The target is an acyl carrier protein from Pedobacter.

Target sequence: MPELNNTEIIELLRAKIADHVKIEIDQVDPARNLDEIGLSSLQAVIISGELEDVLEVEIDPMIMFENKTINEVAEKIMQLTNG

Starting antibody Fv, numbered sequentially along each chain: VH: DVQLQESGPSLVKPSQTLSLTCSVTGDSKRVRYFSWIRKFPGNRLEYMGYVELDGSAMYNPSLKSRISITRDTSKNQYYLDLNSVTTEDTATYYCANGRLRYWGQGTLVTVSA VL: DIVLTQSPATLSVTPGNSVSLSCRASQSEELVYHWYQQKSHESPRLLIKANSIRVSGIPSRFSGSGSGTDFTLSINSVETEDFGMYFCQQFYLYPFTFGGGTKLEIK

Predicted starting complex, target first:
Amino acid sequence: MPELNNTEIIELLRAKIADHVKIEIDQVDPARNLDEIGLSSLQAVIISGELEDVLEVEIDPMIMFENKTINEVAEKIMQLTNG
Amino acid sequence: DVQLQESGPSLVKPSQTLSLTCSVTGDSKRVRYFSWIRKFPGNRLEYMGYVELDGSAMYNPSLKSRISITRDTSKNQYYLDLNSVTTEDTATYYCANGRLRYWGQGTLVTVSA
Amino acid sequence: DIVLTQSPATLSVTPGNSVSLSCRASQSEELVYHWYQQKSHESPRLLIKANSIRVSGIPSRFSGSGSGTDFTLSINSVETEDFGMYFCQQFYLYPFTFGGGTKLEIK
Repeated sequence: MPELNNTEIIELLRAKIADHVKIEIDQVDPARNLDEIGLSSLQAVIISGELEDVLEVEIDPMIMFENKTINEVAEKIMQLTNG
Repeated sequence: DVQLQESGPSLVKPSQTLSLTCSVTGDSKRVRYFSWIRKFPGNRLEYMGYVELDGSAMYNPSLKSRISITRDTSKNQYYLDLNSVTTEDTATYYCANGRLRYWGQGTLVTVSA
Repeated sequence: DIVLTQSPATLSVTPGNSVSLSCRASQSEELVYHWYQQKSHESPRLLIKANSIRVSGIPSRFSGSGSGTDFTLSINSVETEDFGMYFCQQFYLYPFTFGGGTKLEIK
């Protein structure tokens, strides 16, 4: 089971979001509201599944809708992976 | 792999509490969300809710006043309590993970006087 | 609650032929769909997640597609092991809801 620290999880999220939304990673501000980045519901669910594959832990598909920012999502992921 | 198995009574009287246990074996570390689903006679499926490993839970609003989903992580067991049952609660009850990828085999519970 | 309407209720097919199973939602644009197979005396089995992503180990003859309120499970060249019940589910807007099912049976 890979163990990622908070910064590594944030960067993983930024990379995944940038790739799916088709924007540059430096435009993905981890403190900004995910609604403002343009992430669709389908993209959010797909990204949560990709995170499960990388992190080898079950992640609620609604995680990006129950948490407003990448920072908040990363904090929840830290709780799931570290336990 | 992860295996889930429901256990509990097959017959419950009206007005009583239906209590079921889901036992998890195998690679249980990968499963963080534990759901209960039921299938009524006539093949209608209803998502009842889940509990996360941290103890937080989310319930179908139609059941919220009657349902409790809890866990005992030291035993790898997860519980469903459904209060004040009626014959309309007769169904096959399944436990599953949060993404409904892994399912137990199901247990038929009949509510009858 | 989101209502999912599956059609037809029963679909009879000769093995080797292809079929499509329909799932229609009462609301659109924010839903994510999963498809399940349930054979007699078995628990449901996830086939397709997130509208079109086939779960690992599911044969390539199964595929999911759709847009708006209309979603489809397709089975190319149906095999005898495919007969059983099929359910769609919306997996995004709580409470999660299931369709009433389509029974796939031998013609």

Every structure and effect described here is computed from a prediction of the interface, and none is measured.

Step 1. If the binder takes on VL Val32→Leu, its engagement with the target is expected to be impaired. In CDR-L1, valine rests against the target's Ser41, Leu42 and Val45. Leucine cannot be placed reliably, so crowding by the longer side chain is only a guess. The starting design remains the template, the best design so far.

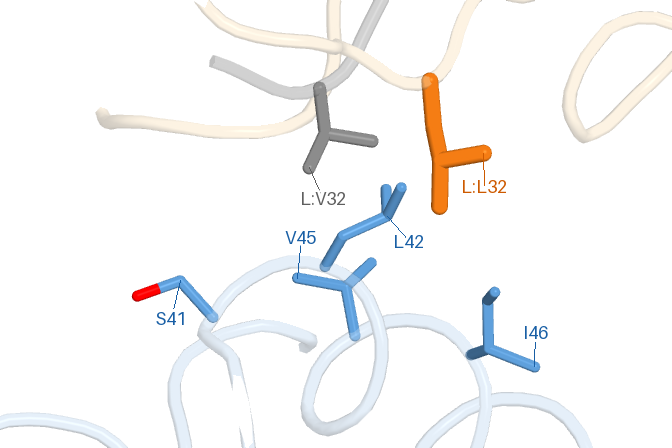
VL Val32→Leu near target Ser41, Leu42 and Val45, with the old side chain gray, the new one orange and target residues blue. Each close-up shows one of several predicted models, with close polar atoms joined by dashes; the text follows the consensus of the predictions, so the two can differ.

Step 2. Judged against the template, VH Gly98→Ile with VL Glu30→Asp confers improved predicted binding. In CDR-H3, isoleucine keeps glycine's backbone hydrogen bond to target Glu58 and adds packing against Glu58, Asp60 and Pro61. In CDR-L1, glutamate only grazes target Ser41, whereas the shorter aspartate hydrogen-bonds to it and lies against Ser40. Either gain may outweigh the loss of VH Arg99's backbone bond to target Glu58. Both changes enter the template.

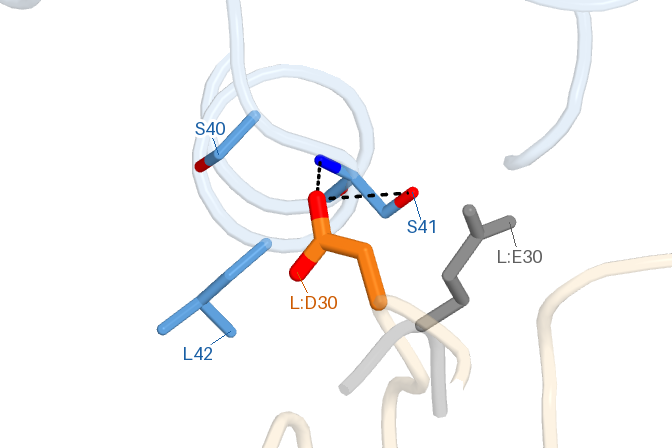
VL Glu30→Asp beside target Ser40, Ser41 and Leu42.

Step 3. VH Arg99→Tyr, compared with the template, produces looser modelled binding. Both CDR-H3 side chains hydrogen-bond to target Ser48 and meet Glu52 and Pro61. Tyrosine, however, gives up the salt bridge with target Glu52 and the bond to the Ile59 backbone, suggesting that this acidic site needs charge as well as bulk. Arginine stays.

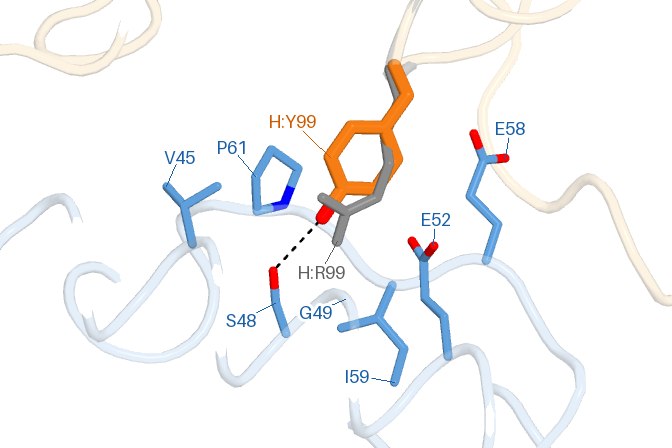
VH Arg99→Tyr among target Ser48, Glu52, Ile59 and Pro61.

Step 4. The variant with VH Tyr33→Pro and VL Tyr94→Gln is predicted to bind far worse. In CDR-H1, tyrosine covers target Glu58, Ile59, Asp60 and Leu80, and its backbone bonds to Glu58. Proline, lacking an amide hydrogen, keeps almost none of this, and VH Arg30 and Arg32 lose contacts too. VL position 94 hardly engages the target either way, so proline is the likelier cause. Neither change is kept.

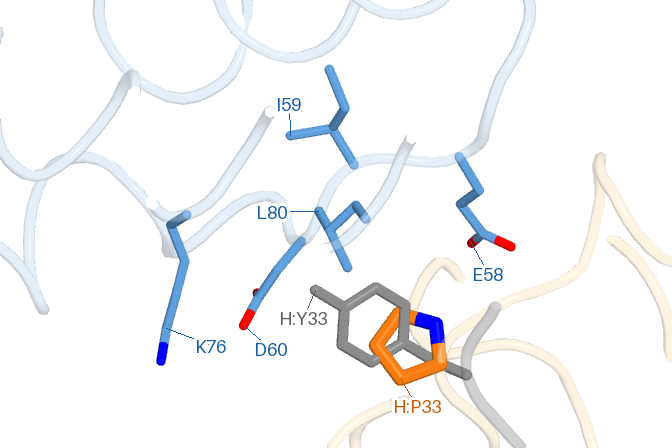
VH Tyr33→Pro facing target Glu58, Ile59, Asp60 and Leu80.

Step 5. If the binder takes on VL Tyr92→Trp, its engagement is predicted to be preserved. This CDR-L3 tyrosine contacts target Ser41, while tryptophan also reaches Ala44, Val45, Met62 and Phe65. The wider footprint brings no evident benefit, and the template keeps tyrosine.

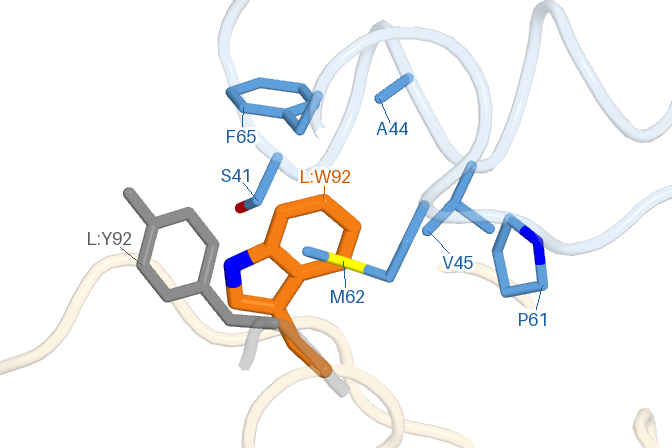
VL Tyr92→Trp with target Ser41, Ala44, Val45, Met62 and Phe65.

Step 6. Against the template, the combination of VL Asn51→Thr, Leu93→Tyr and Tyr94→Ile confers diminished predicted binding. VL position 51 still skims target Leu42, position 93 still has no steady partner, and the new isoleucine meets target Met62. Elsewhere, VH Tyr50 gains a hydrogen bond to target Asp60, and VH Asp54 a salt bridge with target Lys76. These gains do not explain the decline, and the changes are dropped.

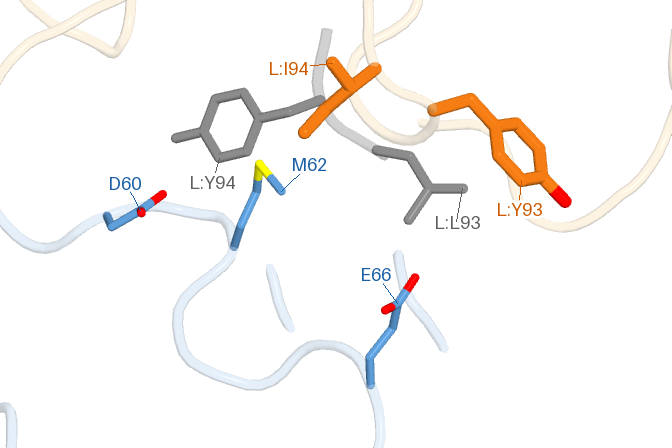
VL Tyr94→Ile and Leu93→Tyr near target Asp60, Met62 and Glu66.

Step 7. VL Asn51→Leu produces looser computed binding than the template. In CDR-L2, asparagine's faint contact with target Leu42 disappears, while the two VH gains of step 6 recur. Both steps remove this asparagine, so it may support the loop's shape, though the contacts cannot establish that. It is retained.

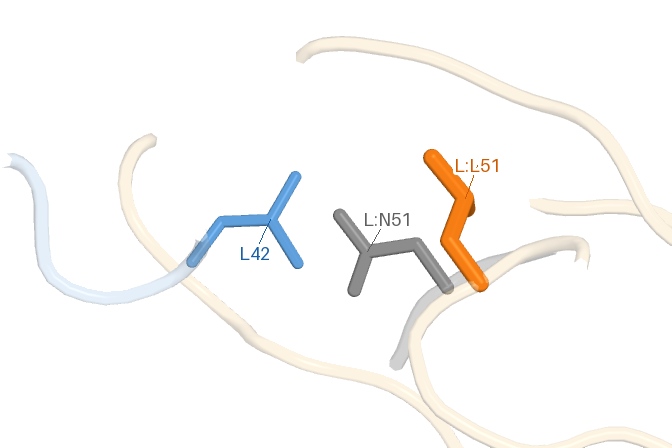
VL Asn51→Leu near target Leu42.

Step 8. The variant with VH Tyr33→Asn, Asp54→Tyr and Arg99→Ser is expected to bind far worse. Asparagine merely brushes target Glu58 and Leu80, which the ring covered. Serine hydrogen-bonds to target Glu58 but forfeits arginine's links to Ser48, Glu52 and Ile59. The new CDR-H2 tyrosine engages target Gln79, apparently too little to compensate. The template stands.

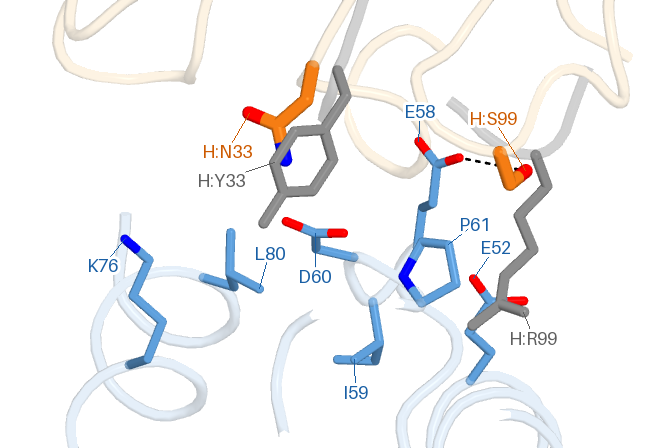
VH Arg99→Ser and Tyr33→Asn with target Glu52, Glu58, Pro61 and Leu80.

Step 9. If the binder takes on VL Leu93→Ala, its engagement is expected to stay about the same. Leucine has no lasting contact and alanine only grazes target Met62, so this CDR-L3 side chain seems to contribute little. The change is not carried forward.

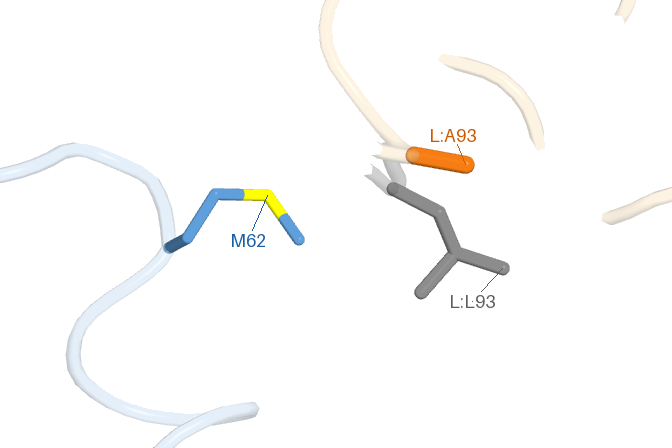
VL Leu93→Ala near target Met62.

Step 10. Judged against the template, VH Asp54→Asn confers improved predicted binding. Aspartate lightly touches target Lys76. Asparagine lightly touches both Lys76 and Gln79, and VH Glu52 gains a hydrogen bond to that glutamine. The benefit may come from this bond, or from shedding negative charge opposite an acidic protein. Asparagine joins the template.

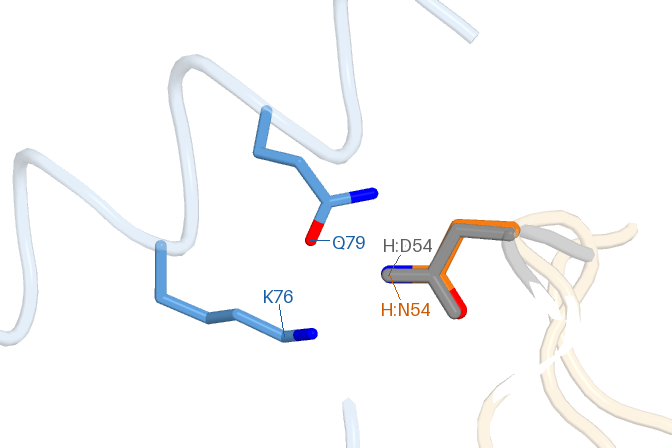
VH Asp54→Asn beside target Lys76 and Gln79.

Step 11. VH Tyr33→Leu with VH Tyr50→Arg produces looser modelled binding than the template. In CDR-H2, arginine turns a marginal contact with target Asp60 into salt bridges with Asp60 and Glu66. Leucine holds target Glu58 but releases Ile59, Asp60 and Leu80, and VH Arg32 loses its packing. The new charge pairs apparently cannot repay the losses in CDR-H1, and both changes are set aside.

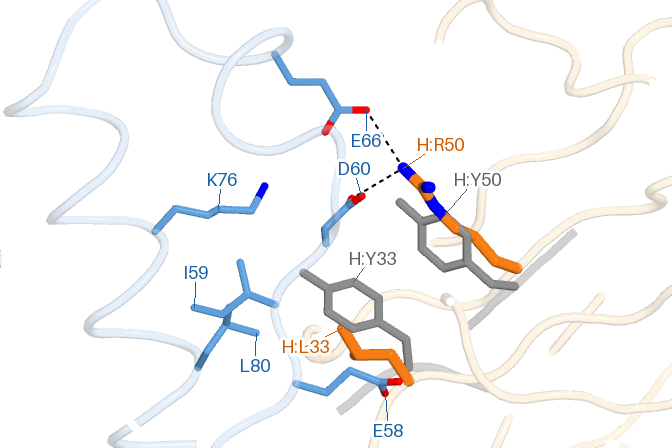
VH Tyr33→Leu and Tyr50→Arg with target Glu58, Asp60, Glu66 and Leu80.

Step 12. The variant with VH Lys29→Leu, VL Phe91→Ile and VL Phe96→Arg is predicted to bind better. In CDR-L3, isoleucine keeps the contact with target Pro61 and adds Val45, while arginine keeps target Met62 and adds a salt bridge with Asp60. Arginine suits such a site, having a hydrocarbon stem and a charged tip. VH position 29 loses a glancing contact with target Met1, VH Arg32 its packing on target Glu58, and VH Glu52 its bond to target Gln79. The VL gains plausibly dominate, though no change is isolated. All three enter the template.

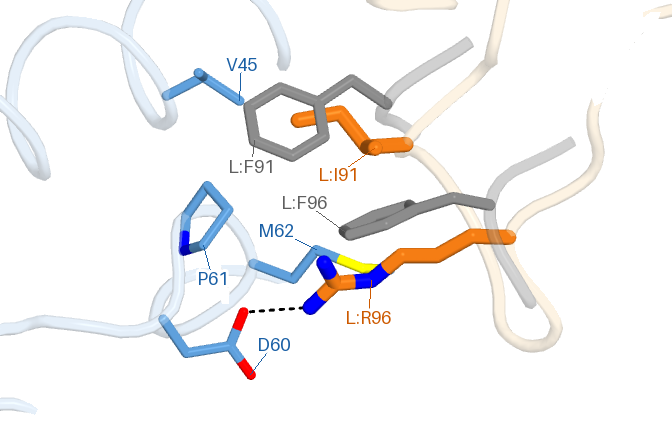
VL Phe91→Ile and Phe96→Arg with target Val45, Asp60, Pro61 and Met62.

Step 13. If the binder takes on VH Tyr50→Ser, VH Ile98→Val and VL Tyr92→Trp, its engagement is expected to be severely impaired. Serine loses a slight contact with target Asp60, valine no longer reaches target Pro61, and tryptophan again spreads beyond target Ser41. Because tryptophan alone is neutral on the earlier template, suspicion falls on the two smaller VH side chains or on the combination. None is adopted.

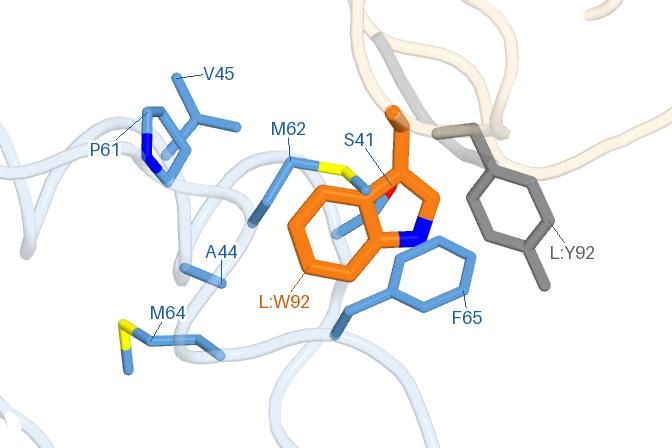
VL Tyr92→Trp among target Ser41, Ala44, Val45, Met64 and Phe65.

Step 14. Against the template, VH Tyr33→Leu with VH Ile98→Met confers greatly diminished predicted binding. Methionine keeps isoleucine's partners, but of tyrosine's contacts leucine retains only packing on target Glu58. VH Arg32 also loses its backbone bond to that residue, and VL Asp30 part of its hold on target Ser41. The missing ring is again a likely cause, although methionine may contribute. The template is unchanged.

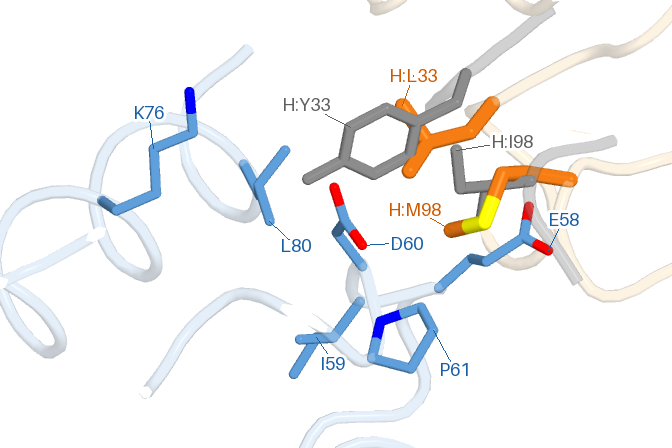
VH Ile98→Met and Tyr33→Leu with target Glu58, Asp60, Pro61 and Leu80.

Step 15. VL Val32→Phe, compared with the template, produces far looser computed binding. The ring keeps valine's contacts with target Ser41, Leu42 and Val45 and adds Phe65, but VL Asp30 loses its hydrogen bonds to Ser41. Extra bulk may displace the loop, which would also fit the leucine of step 1. Valine stays.

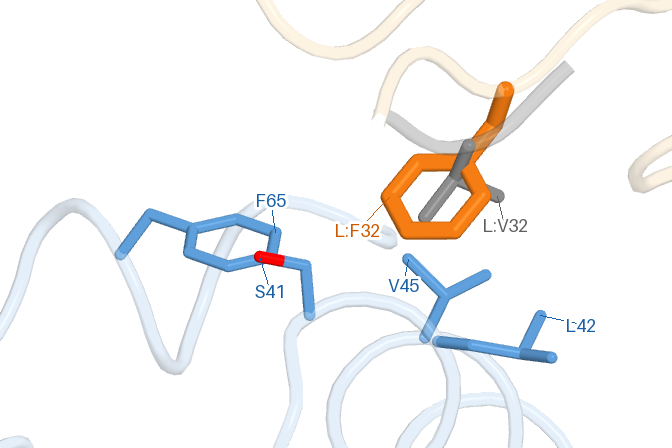
VL Val32→Phe beside target Ser41, Leu42, Val45 and Phe65.

The best design is the template from step 12, carrying VH Lys29→Leu, Asp54→Asn and Gly98→Ile with VL Glu30→Asp, Phe91→Ile and Phe96→Arg. It is predicted to bind far better than the start, and its interface is modelled with confidence.

Final sequence: VH: DVQLQESGPSLVKPSQTLSLTCSVTGDSLRVRYFSWIRKFPGNRLEYMGYVELNGSAMYNPSLKSRISITRDTSKNQYYLDLNSVTTEDTATYYCANIRLRYWGQGTLVTVSA VL: DIVLTQSPATLSVTPGNSVSLSCRASQSEDLVYHWYQQKSHESPRLLIKANSIRVSGIPSRFSGSGSGTDFTLSINSVETEDFGMYFCQQIYLYPRTFGGGTKLEIK

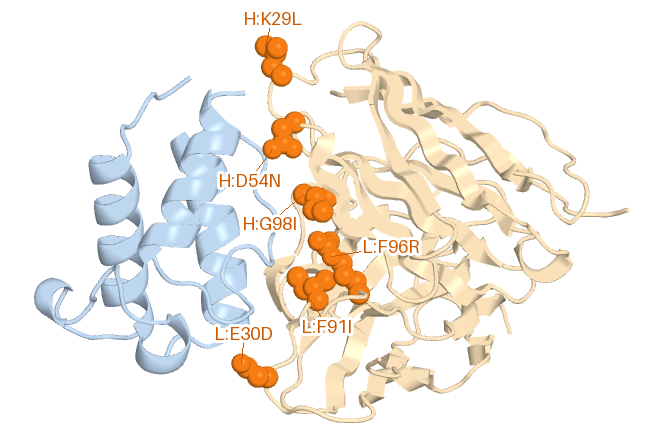
The whole final complex, with the target pale blue, the binder pale orange and side chains that differ from the start as orange spheres.

The predictions favor a binder centered on the target's loop from Glu58 to Met62. Target Glu58 takes hydrogen bonds from VH Asn97 and from the backbones of VH Arg30, Arg32, Tyr33 and Ile98. Around it, the preferred side chains are a broad tyrosine at VH 33 and isoleucines at VH 98 and VL 91 that reach target Pro61, although these preferences come from combined changes.

Arginines at VH 99 and VL 96 complement the target's Glu52 and Asp60, and neutral asparagine is favored over aspartate at VH 54. Near target Ser41, the predictions favor a short hydrogen-bonding aspartate at VL 30 and a compact valine at VL 32.

They argue against enlarging VL Val32 or replacing VH Tyr33, VH Arg99 or VL Asn51, and against adding contacts at the expense of those that CDR-H1 and CDR-L1 already make.